The target is a 4-hydroxybenzoyl-CoA thioesterase from Litorivivens. The site considered here consists of a β-strand, the loop that follows it, a nearby helix position and part of the N-terminal segment.

Target sequence: MSRVSIALPETFQYTTELPVLISQVNSGRHLGNDAVVSVLNEVRARFTRQQGLLENDPERGLMMVNADLAVVYQSEAHYGDILIASIAAVDFHRCGYDFVYRLTDKASGRGIAVAKTAHILLDQTTGKPLSEPAGYFDCLR

Starting sequence of the 64-residue minibinder: SEFLERAEDLLEYAKENEDVMKVELENLKEGTLITYDKKKGEFKPYSFAGIDEELKELFAKVIG

The two are predicted to dock like this:
Amino acid sequence: MSRVSIALPETFQYTTELPVLISQVNSGRHLGNDAVVSVLNEVRARFTRQQGLLENDPERGLMMVNADLAVVYQSEAHYGDILIASIAAVDFHRCGYDFVYRLTDKASGRGIAVAKTAHILLDQTTGKPLSEPAGYFDCLR
Amino acid sequence: SEFLERAEDLLEYAKENEDVMKVELENLKEGTLITYDKKKGEFKPYSFAGIDEELKELFAKVIG
């Protein structure tokens, strides 16, 4: 029943390193909540680019949109830390899939955050959900 | 509502896991957001759908 608890996959499909930048640190001297979301966006962009996923496909009239976000914050990250950021596509269904993310501190291995975003395929003209065209999500499987 | 179910599950997860500092859940289509910062003891519901009181009641039920 607990769809919001974030189950991590056995393996992540993509892993990268991202430094914590001074612009991401709030007055508490740690990575701010909005900066964590920006890190997730960067990881997702790198992964989808590598995998060749088209988030907009005007020839087919398709777009992928982010429908929701859940984040579990575990530990603070500070300026100068290097994050190990991992992502995988999971929970494929008729109109979309979720991405699961894990951020850890490279130096200590300490968990920084875990997150899940939901992505829905929409008709660009109507804005309504569409069923996956055959094989459209295959690059993420 | 589906958001309230997701919020309940997330709050229960945060309650049961001592190493969790904070949780957030956002539904971008409905403009609904919760944050629960365990370290500060702060719960902040926000909703254009007007379910803020339901979210506060849910928080009290799950977290106390």

On the target, the strand runs from Asn66 to Tyr73 and the loop from Gln74 to Glu76; Asn33 lies in the helix, and Arg3 and Ser5 near the N terminus. Nothing was tested experimentally, so all structures and effects on binding are model predictions. Each mutant is made from, and compared with, the best design so far, called the incumbent.

L10V shortens Leu10 in the binder's first helix. Its contacts are unknown, because the starting design cannot be placed reliably on the target. The mutant is predicted to bind worse. It has no reliable placement either, leaving the result structurally unexplained.

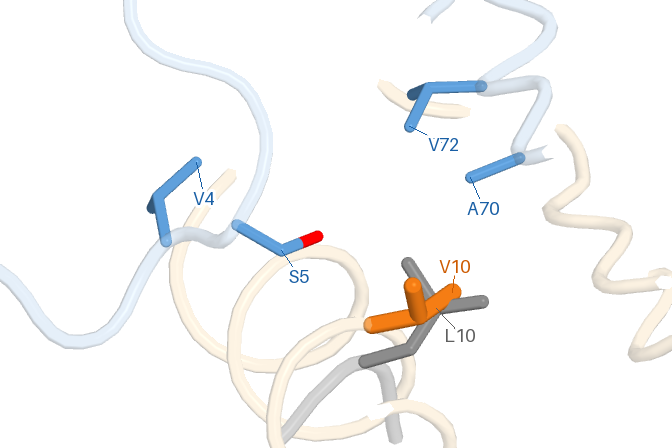
L10V is shown near target Val4, Ser5, Ala70 and Val72, with the old side chain gray, the new one orange and target residues blue. In every panel, a dashed line is a polar contact in that particular model; the text counts only contacts that most of the models share.

K22V/E26Q removes two charges from the binder's first strand, again at positions without assignable contacts. Predicted affinity is lower. The binding mode remains uncertain, and the effects of the two mutations cannot be separated.

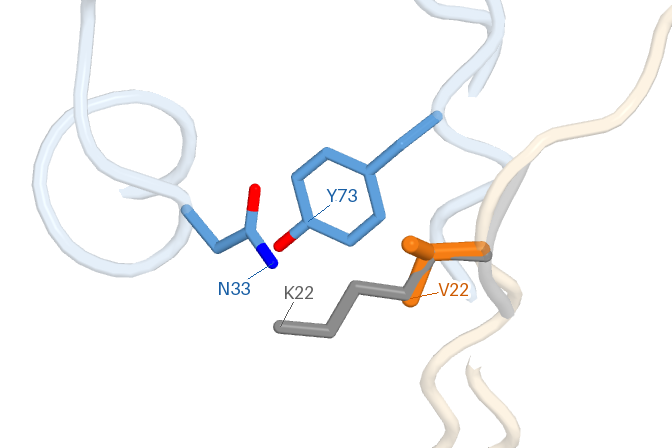
K22V is shown with target Asn33 and Tyr73.

V20D puts a carboxylate in place of binder Val20, a loop residue whose partners are likewise undefined. The mutation is predicted to be deleterious. Losing a hydrophobic side chain may matter, but there is no dependable complex in which to check this.

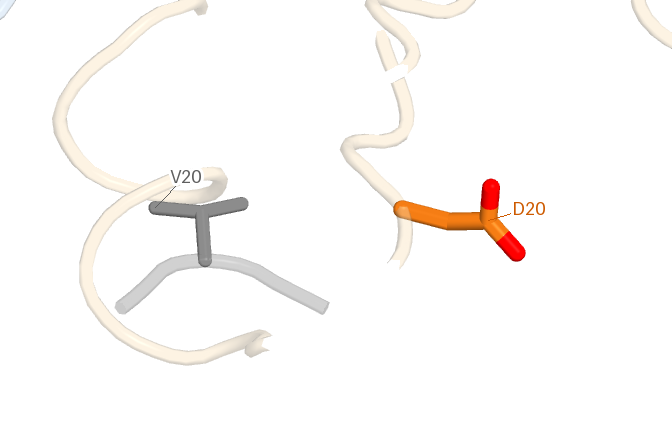
V20D is shown with the old binder laid onto the new pose and no target residue close enough to draw.

D9E lengthens Asp9, in the first helix of the still unplaced binder, by one methylene. The mutant is predicted to bind far better and becomes the incumbent. The complex is now well defined, yet Glu9 makes no consistent target contact. Glutamate favors helices more than aspartate does, so the benefit may come from stabilizing the binder's own fold.

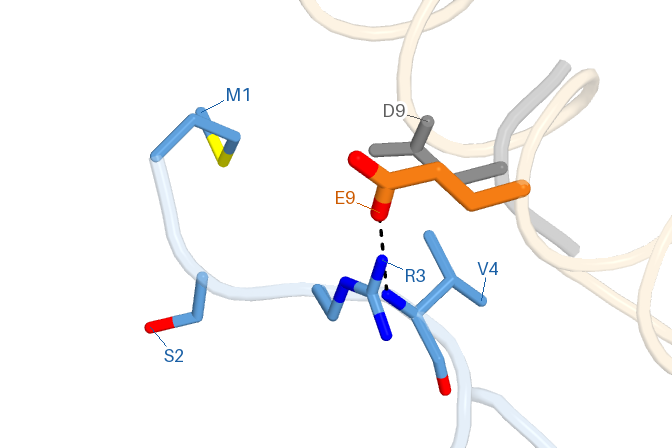
D9E is shown with target Met1, Ser2, Arg3 and Val4.

M21E/N27Y alters both ends of the binder's first strand. Met21 forms a backbone hydrogen bond with target Tyr73 and lies against Gln74, Ser75 and Glu76, whereas Asn27 only grazes target Ala67 and Asp68. Predicted affinity is far lower, and the binder loses its defined placement. Repulsion between the new Glu21 and target Glu76 is plausible, although the tyrosine could also be responsible.

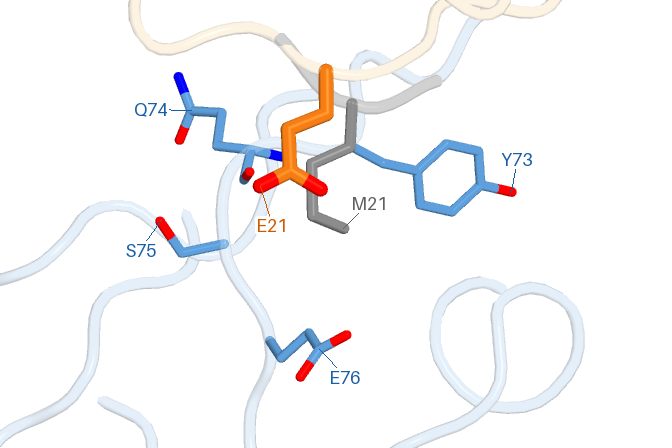
M21E is shown with target Tyr73, Gln74, Ser75 and Glu76.

M21L changes only that methionine, presenting a branched hydrophobic side chain to the same target loop. This mutant is predicted to bind worse. Leu21 keeps the backbone bond and the contacts with target Gln74 and Ser75 but no longer reaches Glu76. A longer, unbranched chain may follow the loop more closely.

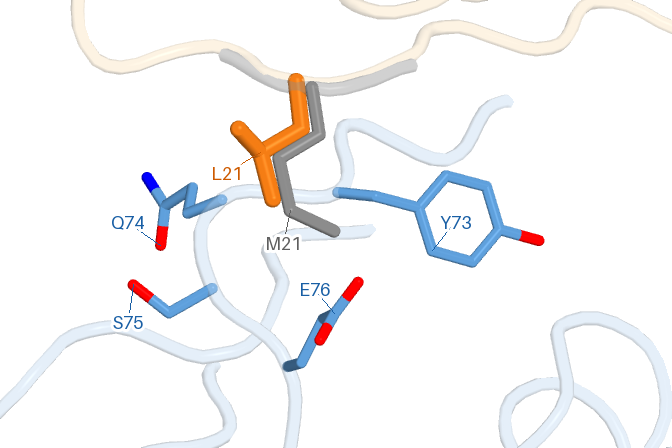
M21L is shown against target residues Tyr73 to Glu76.

E9M/E24V replaces two binder glutamates. Helical Glu9 has no consistent partner, while strand residue Glu24 pairs with the backbone of target Val71 and hydrogen-bonds to Tyr73. The combination is predicted to be deleterious. Met9 now meets target Val4, and Val24 keeps the backbone pairing but rests against Tyr73 without the hydrogen bond. That polar loss may outweigh the added packing, though neither mutation is isolated.

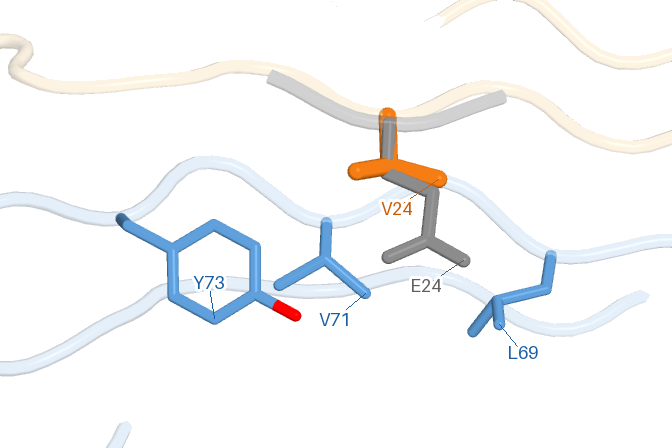
E24V is shown with target Leu69, Val71 and Tyr73.

R6E reverses the charge of Arg6, a residue of the binder's first helix that forms a salt bridge with target Asp68. Predicted affinity is lower. Glu6 lies against target Val4 instead, which probably does not compensate for the lost ion pair.

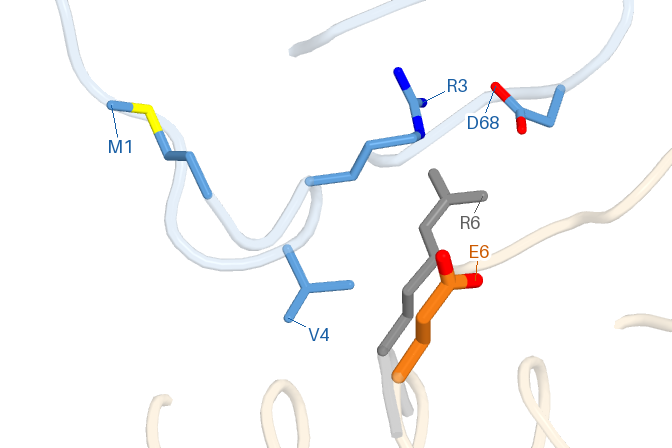
R6E is shown with target Met1, Arg3, Val4 and Asp68.

E2Y places an aromatic ring near the start of the same helix, where binder Glu2 makes no persistent target contact. The mutant is predicted to bind worse. Tyr2 merely brushes target Asp68, and a salt bridge between binder Lys39 and target Glu76 disappears. The ring seems to add little locally and may shift how the binder sits.

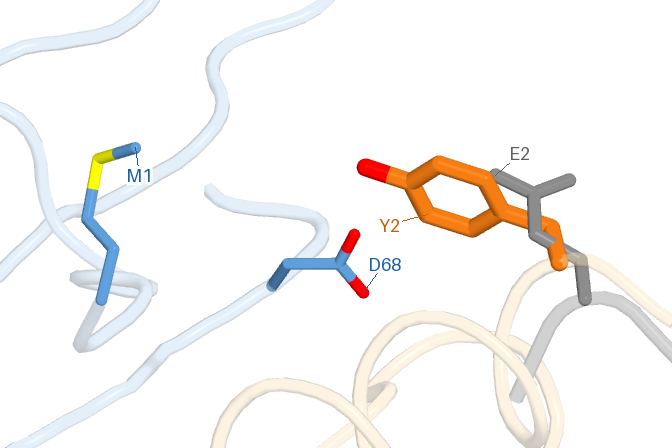
E2Y is shown with target Met1 and Asp68.

K29L changes the loop after the binder's first strand, where Lys29 makes only glancing contact with target Ala67. The mutation is predicted to be beneficial and joins D9E in the incumbent. Leu29 settles against Ala67, whose methyl group is probably better matched by a hydrophobic neighbor than by a charged one.

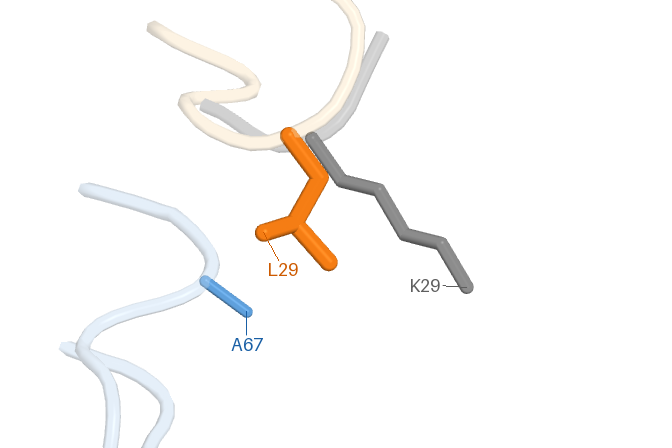
K29L is shown with target Ala67.

E24F substitutes a large ring for binder Glu24, which bonds to target Tyr73 and the backbone of Val71. Predicted affinity is far lower, and no reliable complex remains. Together with the mutant containing E24V, this suggests that the position suits a polar partner for Tyr73, although bulk may add to the penalty.

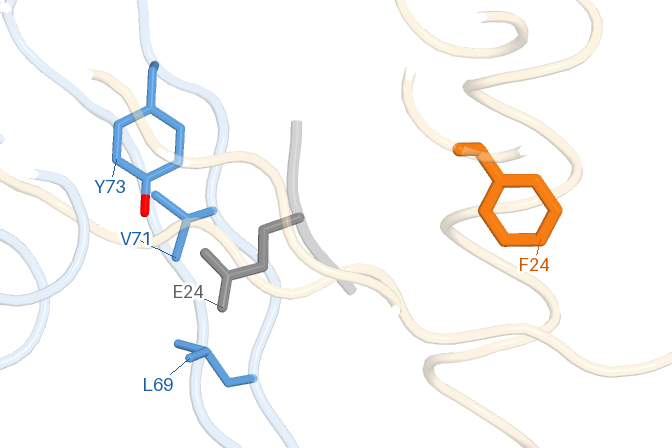
E24F is shown with target Leu69, Val71 and Tyr73, the mutant laid onto the earlier design's pose.

L25V shortens binder strand residue Leu25, which rests on target Ala70. The mutant is predicted to bind much worse. Val25 only skims target Leu69 and Ala70. The binder's helix contacts also change: Tyr13 leaves target Val72 and meets Arg3, while Leu10 meets target Ser5. The short, β-branched side chain may therefore disturb the seating of the helix as well as local packing.

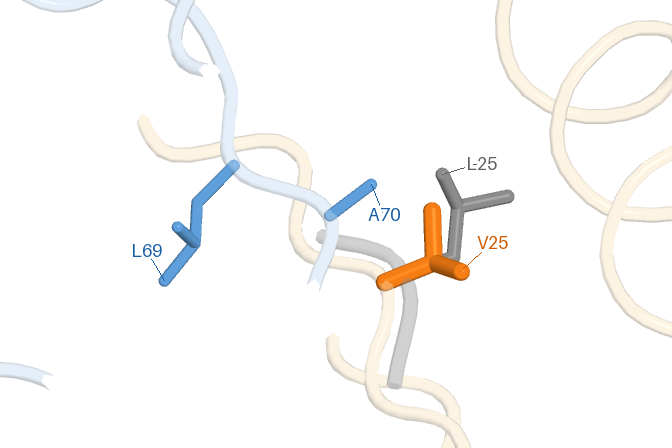
L25V is shown with target Leu69 and Ala70.

Y13W/V23T changes two binder residues that converge on target Val72: Val23 from the strand, and Tyr13 from the helix, which also contacts target Val4 and Ser5. The pair is predicted to be strongly deleterious, and the binding mode becomes uncertain. A larger ring could crowd this cluster and a hydroxyl could be costly to bury, but their contributions are unresolved.

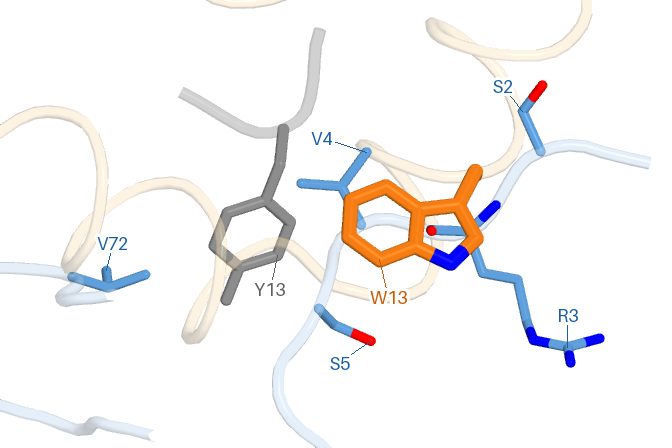
Y13W is shown with target Ser2 to Ser5 and Val72, the mutant laid onto the earlier design's pose.

V23I adds a single carbon to binder Val23 where it meets target Val72. Predicted affinity is much lower. Ile23 still contacts Val72, while binder Glu9 loses a contact that it makes with target Val4 in this incumbent. The space may be too tight for isoleucine, but the contacts hardly explain so large an effect.

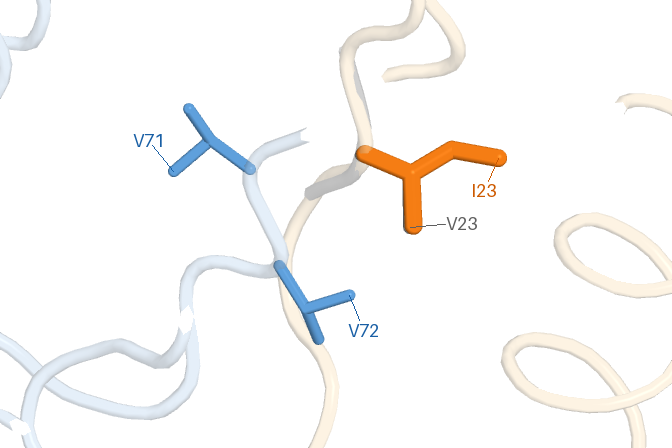
V23I is shown with target Val71 and Val72.

K22V now appears alone. Binder Lys22 hydrogen-bonds to target Asn33, lies against both Asn33 and Tyr73, and pairs with the Tyr73 backbone. The mutant is predicted to bind far worse. Val22 preserves the Tyr73 interactions but loses Asn33 entirely, and binder Tyr13 parts from target Ser5. Valine is probably too short to span the gap to the target helix.

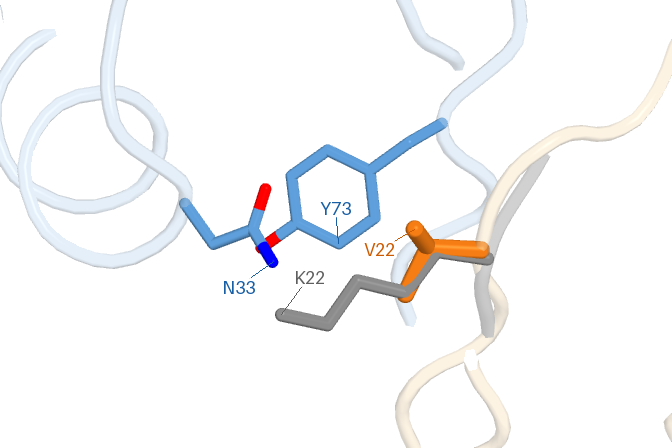
K22V is shown beside target Asn33 and Tyr73.

L28Y enlarges binder loop residue Leu28, which covers target Asn66, Ala67 and Asp68 and forms a backbone hydrogen bond with Ala67. Predicted affinity is higher, and the mutation is carried forward. Tyr28 retains these interactions and also reaches target Leu69, suggesting that the broad ring covers more of the strand's surface.

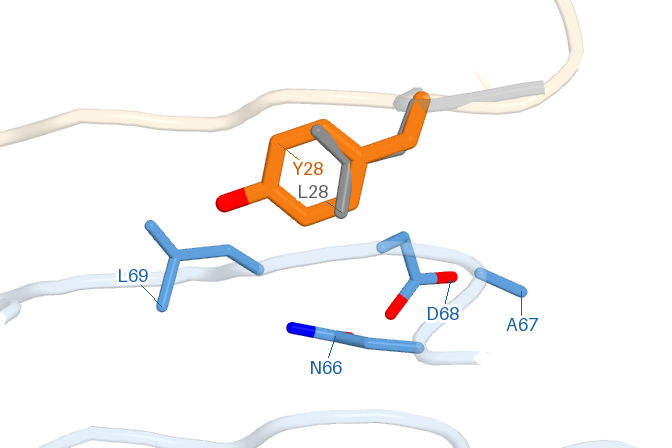
L28Y is shown with target Asn66, Ala67, Asp68 and Leu69.

K22M/F48A replaces binder Lys22, the partner of target Asn33 and Tyr73, and truncates Phe48, a binder loop residue without a persistent target contact. The mutant is predicted to bind better, and both mutations enter the incumbent. Met22 gives up the hydrogen bond to Asn33 but keeps the backbone pairing and the packing against both residues; Ala48 gains no stable contact. Comparison with K22V suggests that reach matters more than charge here, although the gain cannot be assigned to either mutation alone.

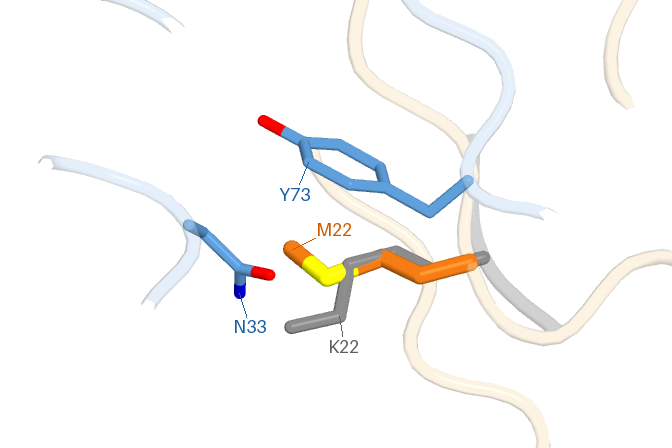
K22M is shown with target Asn33 and Tyr73.

E9P introduces proline at binder Glu9, which has no consistent target partner in the current incumbent. The mutation is predicted to be strongly deleterious, and the binder can no longer be placed reliably. Proline lacks the backbone amide hydrogen needed within a helix, so the result fits a structural role for this position.

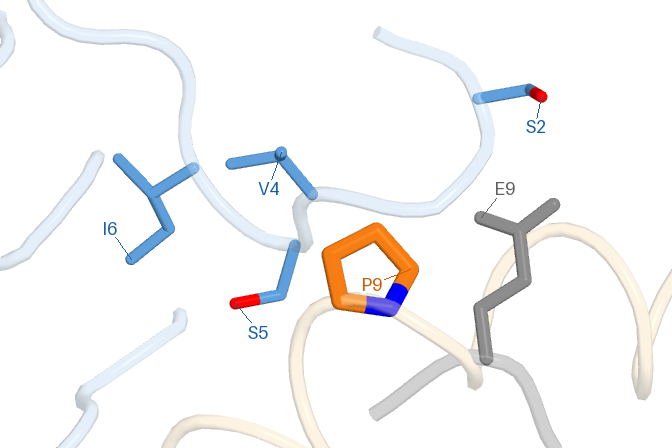
E9P is shown with target Ser2, Val4, Ser5 and Ile6, the mutant laid onto the earlier design's pose.

M21Q/L25Q puts amides at two binder strand positions: Met21, which lies along target Tyr73 to Glu76, and Leu25, which rests on target Ala70. The pair is predicted to be roughly neutral, and the incumbent stays. Gln21 keeps the backbone bond to Tyr73, packs only against Gln74 and adds a hydrogen bond to its backbone. Gln25 just grazes target Leu69 and Ala70, while binder Arg6 gains contact with Ala70 but approaches the like-charged target Lys116. The new interactions may offset the reduced packing.

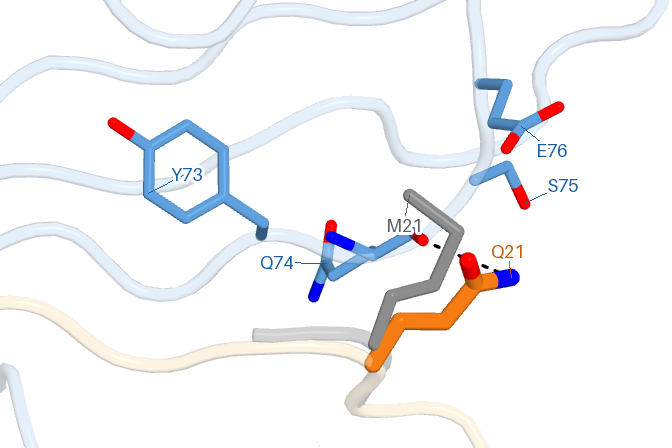
M21Q is shown with target Tyr73, Gln74, Ser75 and Glu76.

The best design overall carries D9E/K22M/L28Y/K29L/F48A. It is predicted to bind far better than the start, and its interface is modelled with confidence.

Final sequence: SEFLERAEELLEYAKENEDVMMVELENYLEGTLITYDKKKGEFKPYSAAGIDEELKELFAKVIG

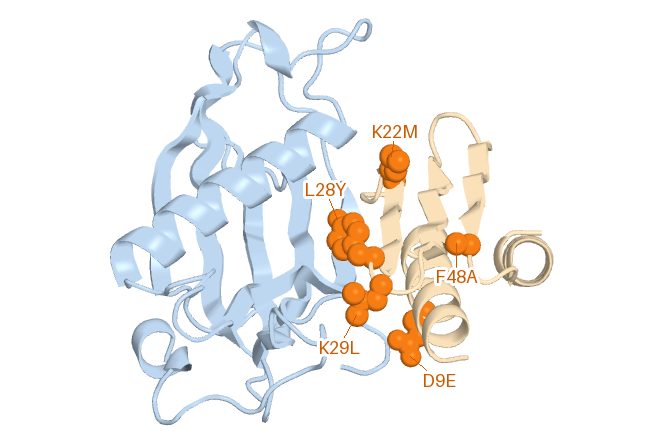
The whole final complex is shown with the target pale blue, the binder pale orange and the side chains that differ from the start as orange spheres.

The predictions favor a binder that pairs along the target's strand. Backbone hydrogen bonds join binder Met21 and Met22 to target Tyr73, binder Glu24 to target Val71, binder Glu26 to target Leu69, and binder Tyr28 to target Ala67. Along this stretch of the binder, they favor long, unbranched side chains at 21 and 22 to reach the target's loop and Asn33, valine at 23, a hydrogen-bonding glutamate at 24 and leucine at 25. An aromatic ring at 28 and a hydrophobic residue at 29 then cover the area around target Ala67. Binder Tyr13 and Val20 join Val23 around target Val72, while binder Arg6 and Lys39 supply positive charges for target Asp68 and Glu76, respectively.

The same predictions argue against valine at binder positions 22 and 25, extra bulk at 23, hydrophobic replacements at 24 and an acid at 6. They also disfavor poor helix formers such as aspartate or proline at 9, even though that position makes little direct contact with the target.